# Reading a nanobody's interface with a TusA family protein

An arginine reaches out from a loop of the target and meets a cluster of acidic side chains on the binder. The target is a sulfurtransferase TusA family protein from Thermoproteaceae, and the binder is a nanobody. Every structure and outcome here is a computed prediction, with no laboratory measurement behind it.

Target sequence: MRIVARYSFSRDDSCHKMGLRHPAYILMEHLQRLAPGEAVEAATDDADWALTIETIAKAAGFKVEKRAEGPVAVLLIQKIL

Starting nanobody: QVQLQESGGGLVQAGGSLRLSCAASGRTVSDITNGWYRQAPGKEREFVATIFRLGVTHYADSVKGRFTISRDNAKNTVYLQMNSLKPEDTAVYYCAADEPPPEPSPSEWGLPPDYWGQGTQVTVSS

Folding the sequences together gives this model.
Amino acid sequence: MRIVARYSFSRDDSCHKMGLRHPAYILMEHLQRLAPGEAVEAATDDADWALTIETIAKAAGFKVEKRAEGPVAVLLIQKIL
Amino acid sequence: QVQLQESGGGLVQAGGSLRLSCAASGRTVSDITNGWYRQAPGKEREFVATIFRLGVTHYADSVKGRFTISRDNAKNTVYLQMNSLKPEDTAVYYCAADEPPPEPSPSEWGLPPDYWGQGTQVTVSS
């Protein structure tokens, strides 16, 4: 497994402020370009975004491992095949 | 280059509905990120909704539950279905699109999208 990118953002990085280039959106576009064995990491204190990213990635067939570092959720999202 | 053409705007009573269309050319809508922004008189342009290449959608809090973004790949068109309209929704609505770079770059986070339509006026009367 090789982590090829790391995304971090907070609740203050709202979609109202960042629009289409919000890091969560960029992360989800990156998932489509992952090769088998590659992973991306996402860190956020925004629980709604953490749940959304986990749900979408699992539905798209990615392996998702989740841990908490205080108030921050850390997601490791890996393309298996 | 991507060209975007909005349609479907107009005058509607509060509580009513409208569907905006954004016809794209130059690129397939399933290969780009699409979204809607709006700008009310005297205000800054604000994000409304987005649909990503994978079909994931996201909405501004002010429209969540009332607006639905969708796309029709066969017609190369993105839609914004606006229900339960309020006078506060009065604005020029812009279709926007972005050709995201292949590599992530924090310096590009939050920058405006690359492509814009001309806008369509939505007016909600009380």

Numbering runs sequentially along each chain, without an antibody scheme. The arginine is target R21, which pairs with D98, E108 and D114 in the binder's CDR3 loop. Beside it, target L20 lies against binder T33, Y37 and P113, while CDR2 covers the neighbouring helices. Each variant carries one mutation and is compared with the reference, the best design so far.

## CDR2 and the surroundings of target L20

Binder R53, in CDR2, forms a salt bridge with target E29 but sits near the like charge of target R33. Would you expect R53Q to push predicted affinity up or down?

Neither direction, it seems, so the reference stays. Glutamine rests against target Q32 and hydrogen bonds to it. That contact, with relief from repulsion, may offset the lost salt bridge.

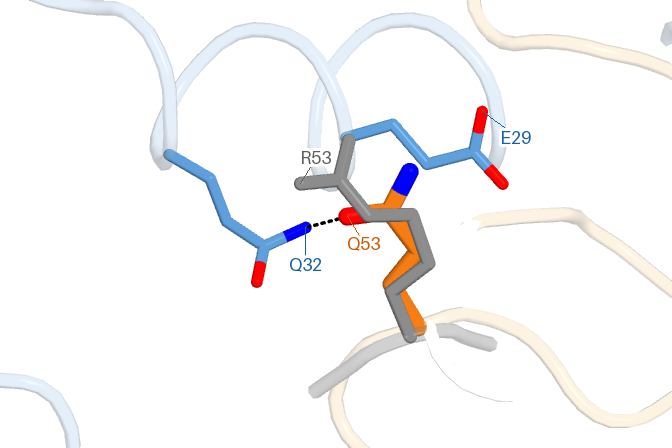
R53Q near target E29 and Q32, with the old side chain gray, the new one orange and target residues blue. Dashes in these pictures mark polar contacts in a single prediction; the text counts only contacts that most of the models share.

In CDR3, binder P113 lies against target L20. Does P113L strengthen or weaken the modelled complex?

It weakens it. The variant cannot be placed reliably on the target, so its contacts are unknown. Proline may supply a backbone shape that leucine, though also nonpolar, cannot hold.

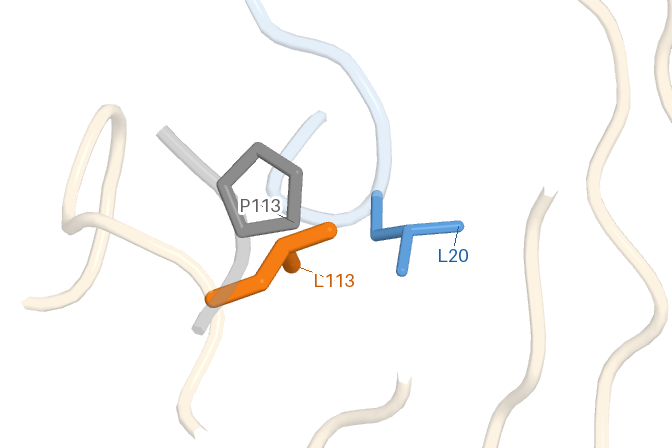
P113L beside target L20.

Binder H58, in CDR2, touches target C15, Y25 and W49 and hydrogen bonds to Y25. What's the predicted binding outcome of H58N?

No meaningful shift, and histidine stays. The variant's pose is uncertain, so contacts cannot explain why the smaller amide is tolerated.

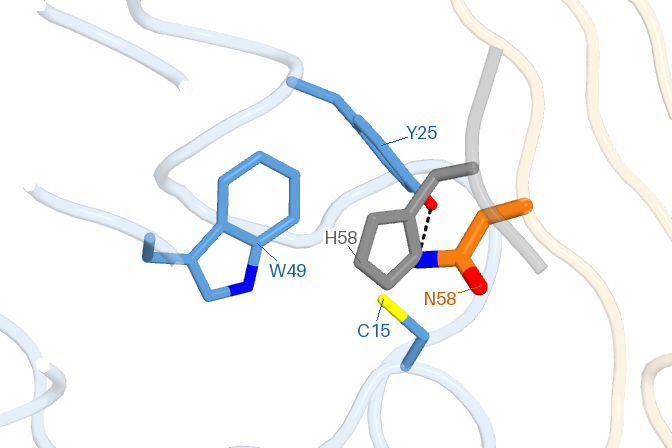
H58N with target C15, Y25 and W49.

Nearby, binder L54 leans on target Q32. In your view, does L54S move computed affinity up or down?

Apparently neither, and the mutation is set aside. Serine only grazes Q32, which suggests that leucine's contact with this polar residue contributes little.

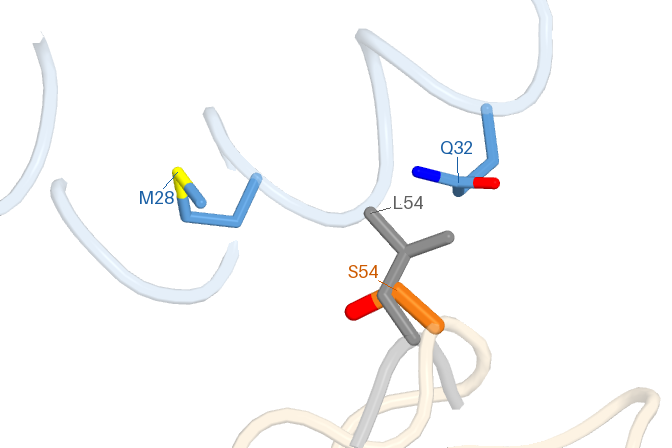
L54S near target M28 and Q32.

Methionine offers a flexible, nonpolar replacement for the binder's H58 ring, which meets target C15, Y25 and W49. Does H58M strengthen or weaken the predicted complex?

It strengthens it, and this variant becomes the reference. M58 lies against target H22 and W49, while binder T33 now hydrogen bonds to target Y25 and binder F52 reaches target L20. Other contacts disappear, including binder T50's with Y25, so the gain may reflect a wider resettling of the interface.

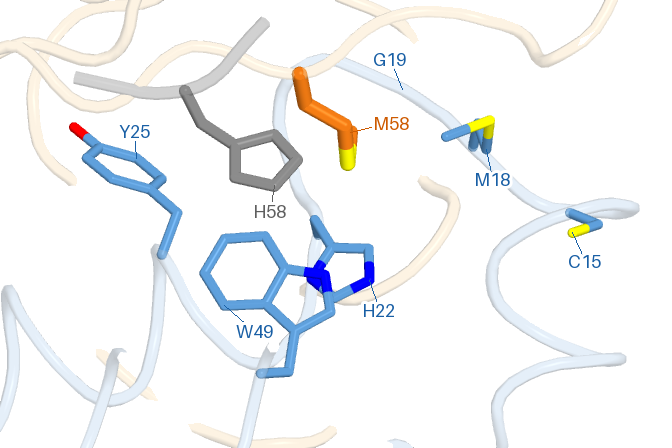
H58M among target C15, H22, Y25 and W49.

## The loops along the target's helices

In this reference, binder P104 in CDR3 nestles against target E29, H30 and R33, and its backbone hydrogen bonds to H30. What does P104Q do to predicted binding?

It reduces it. The binder shifts, glutamine touches target I26 instead, and binder T33 loses its bond to target Y25. Proline's compact, rigid ring probably helps seat the loop on this helix.

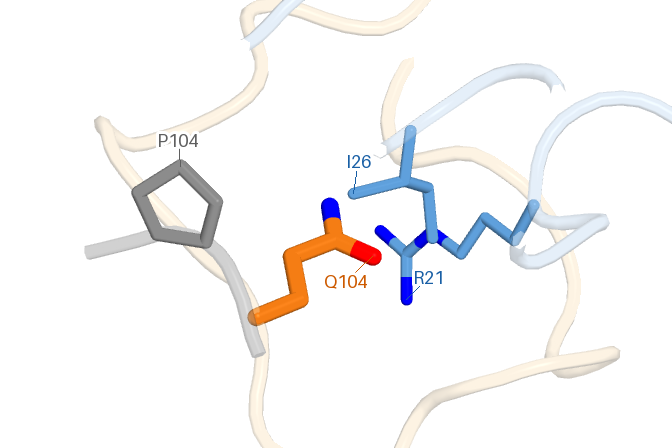
P104Q near target R21 and I26, with the old binder laid onto the new pose.

Binder V56, in CDR2, rests on target W49. Would you say V56S sends expected affinity up or down?

Down. Serine makes no lasting contact with the target, although binder G110 gains a backbone hydrogen bond with target R21. A small polar group is probably a poor substitute for valine against tryptophan's broad ring.

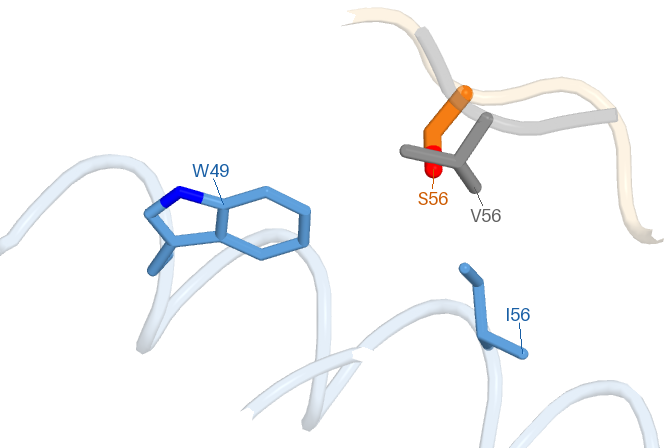
V56S beside target W49 and I56.

In CDR1, binder T33 touches target L20 and Y25 and hydrogen bonds to the latter. Does T33I tighten or loosen the modelled complex?

It loosens it. Isoleucine touches the same residues but has no hydroxyl, and the hydrogen bond disappears. That loss is a likely cause, though binder F52 also moves off L20.

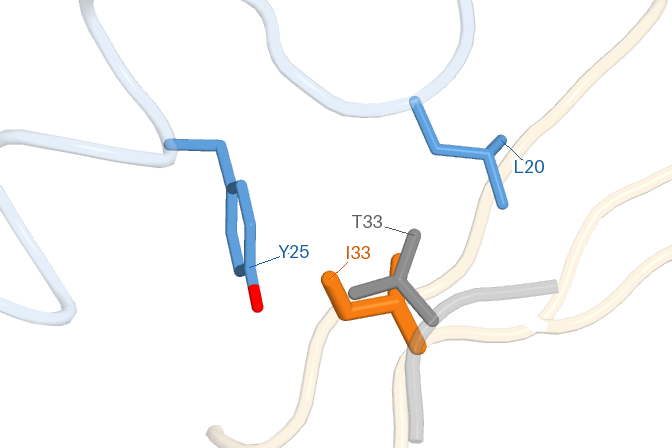
T33I with target L20 and Y25.

Return to binder P104, seated on target E29, H30 and R33. What's the computed binding outcome of introducing an aromatic ring with P104Y?

A reduction. Tyrosine finds target Y7, P23 and I26 instead, while binder P106 leaves Y7 and binder E108 loses its salt bridge to target R21. Accommodating the ring seems to disturb the rest of the loop.

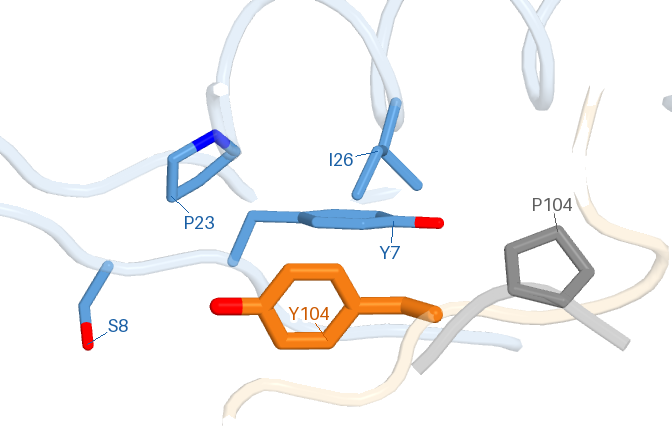
P104Y near target Y7, P23 and I26, with the old binder overlaid on the new pose.

Isoleucine is a smaller, wholly nonpolar candidate for binder P104's place against target E29, H30 and R33. Do you think P104I raises or lowers predicted affinity?

It lowers it. The pose changes, and isoleucine ends up against target R21 and I26. Polar, aromatic and aliphatic replacements all leave the original seat, which points to proline's geometry as the useful property.

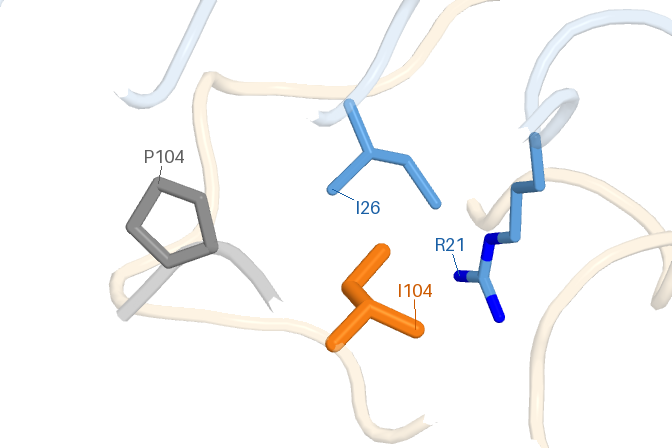
P104I near target R21 and I26, with the old binder superimposed on the new pose.

At binder V56, which contacts target W49, methionine keeps the nonpolar character and adds length. Does V56M strengthen or weaken the computed complex?

It weakens it greatly. No dependable pose emerges to show why. Since serine also fares worse, the position may need both valine's greasy surface and its short, branched shape.

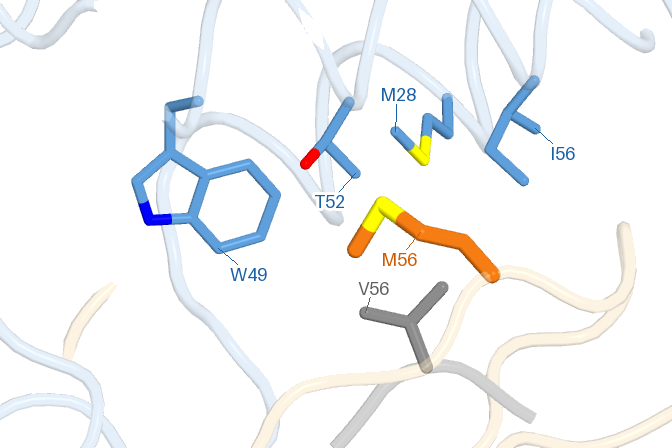
V56M among target M28, W49, T52 and I56.

## CDR3 around target R21 and Y7

Binder E108 forms a salt bridge with target R21 and lies against target I26. What happens to predicted binding with E108N?

A large reduction. The binder's placement becomes too uncertain to read. Asparagine is shorter and uncharged, so losing the pairing with arginine is a plausible cause.

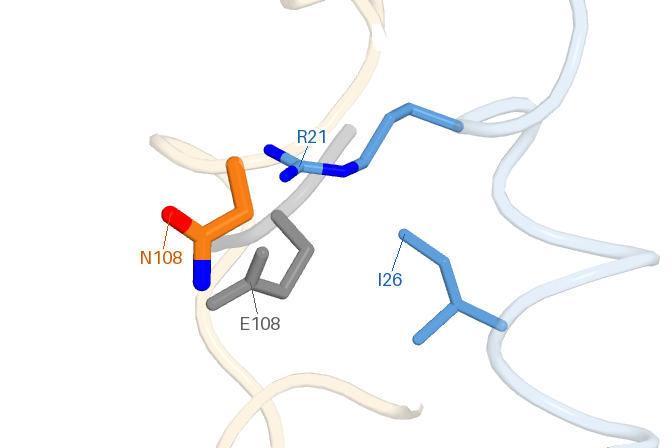
E108N beside target R21 and I26.

Next door, binder W109 spreads over target F9, D13, K17 and P23 and hydrogen bonds to the K17 backbone. Which way would you expect W109S to push modelled affinity?

Up, and the variant becomes the reference, carrying M58 and S109. Serine keeps only the P23 contact, but neighbouring binder G110 gains a backbone-to-backbone hydrogen bond with target R21. Removing bulk may let the loop settle more comfortably. That bond also appears with V56S, however, so it does not guarantee a gain.

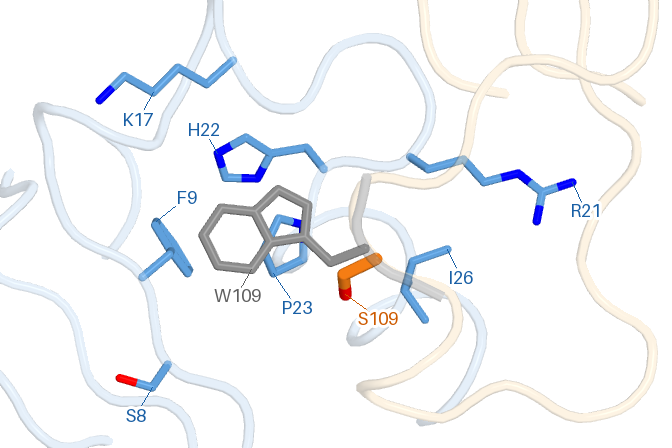
W109S with target F9, K17, R21 and P23.

Binder S105 only brushes target Y7, I26 and H30. Does S105I strengthen or weaken the predicted complex?

It weakens it. Isoleucine merely skims the same residues, while binder F47 loses contact with target L20 and binder V56 with target T52. The added nonpolar bulk appears to earn nothing locally and may unsettle the fit elsewhere.

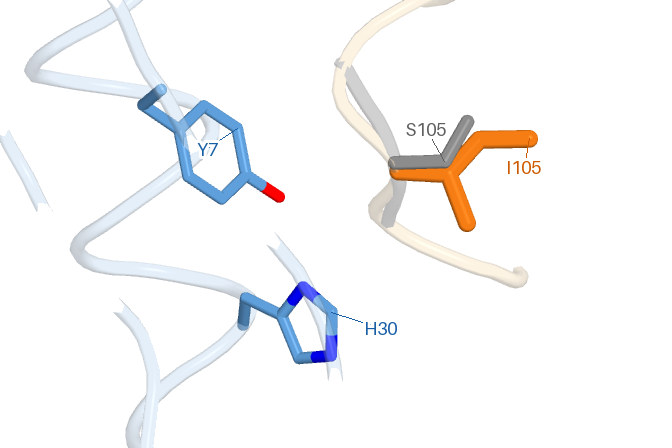
S105I near target Y7 and H30.

## From CDR2 across to CDR3

Binder R53 now forms a salt bridge with target E29 and a hydrogen bond with target Q32. What's the expected binding outcome of R53Y?

A reduction. Tyrosine touches and hydrogen bonds to Q32, but the salt bridge is gone. Glutamine gives up that bridge without clear cost in the starting design, so the likelier problem is the ring's effect elsewhere: binder F47 and F52 both leave target L20, and F52 also leaves target H22.

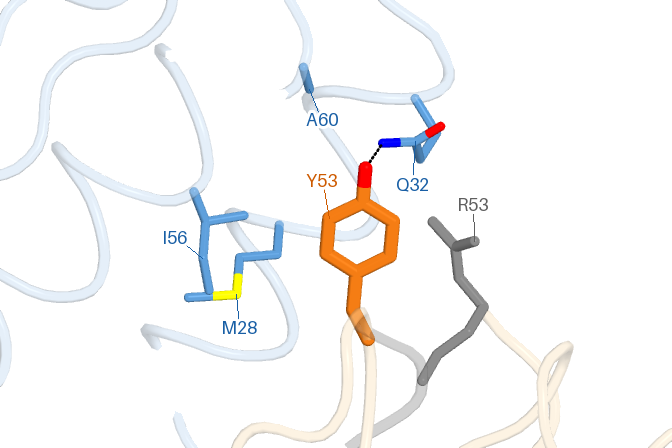
R53Y near target M28 and Q32, with the old binder laid onto the new pose.

Binder M58 currently touches target C15, G19, H22 and W49. Would you guess that M58D moves predicted affinity up or down?

Up, and D58 joins S109 in the reference. Aspartate keeps only the W49 contact and gains no salt bridge, so the contacts do not explain the improvement. Nor does a simple rule of size or polarity, since methionine improves on histidine while asparagine does not.

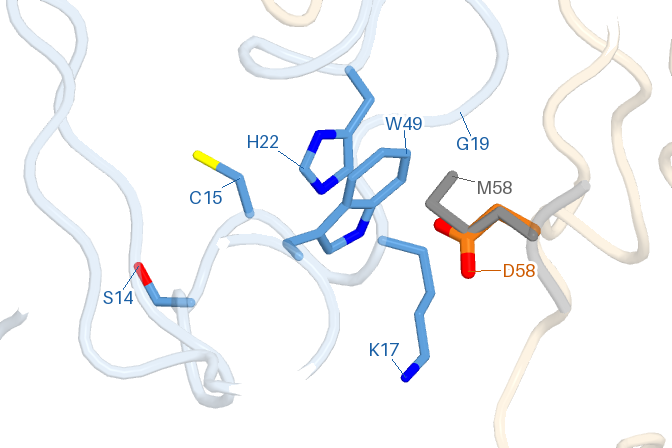
M58D among target C15, G19, H22 and W49.

In CDR3, binder P101 rests on target I26, and its backbone hydrogen bonds to target R33. Does P101L strengthen or weaken the modelled complex?

It weakens it greatly. Leucine preserves those local contacts, yet binder T33 loses its bond to target Y25, and binder F52 trades target L20 and H22 for M28 and E29. This proline may hold a loop shape on which distant contacts depend.

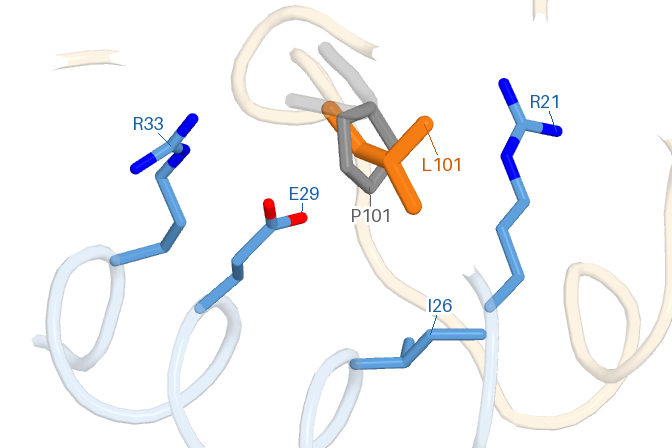
P101L with target I26, E29 and R33.

## What this target wants from a binder

The best design carries H58D, reached by way of methionine, and W109S. It is predicted to bind far better than the starting nanobody, and its interface is modelled with confidence.

Final nanobody: QVQLQESGGGLVQAGGSLRLSCAASGRTVSDITNGWYRQAPGKEREFVATIFRLGVTDYADSVKGRFTISRDNAKNTVYLQMNSLKPEDTAVYYCAADEPPPEPSPSESGLPPDYWGQGTQVTVSS

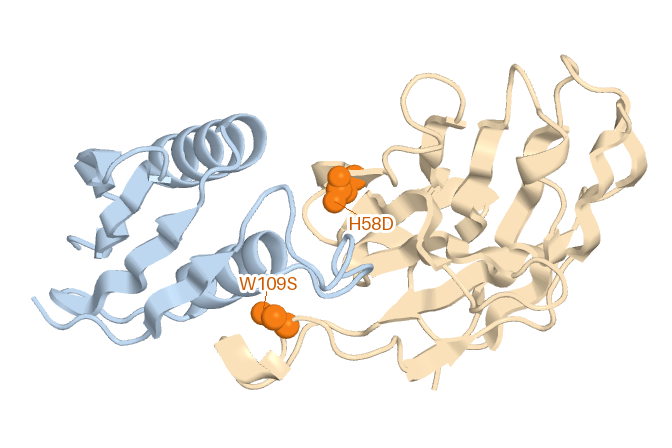
The whole final complex, with the target pale blue, the binder pale orange and side chains that differ from the start as orange spheres.

The predictions favor acidic side chains around target R21, supplied by binder D98, E108 and D114, although only E108 is probed here. Target L20 is covered by binder T33, Y37, T50, F52 and P113. Along the helices, the favored partners are a hydroxyl at binder position 33 for target Y25 and a compact valine at 56 for target W49.

In the binder's CDR3, the predictions favor prolines at 101, 104 and 113, and small serines at 105 and 109. Aspartate does best of the residues tried at 58, for reasons that remain unclear. The starting design tolerates glutamine at 53 and serine at 54.

The changes to avoid, by these predictions, are replacing those prolines, swapping E108's charge for a short amide, making position 56 longer or polar, and placing isoleucine at 33 or 105 or tyrosine at 53. A side chain that touches more of this target is not necessarily better, so judge each mutation by how the whole interface settles around it.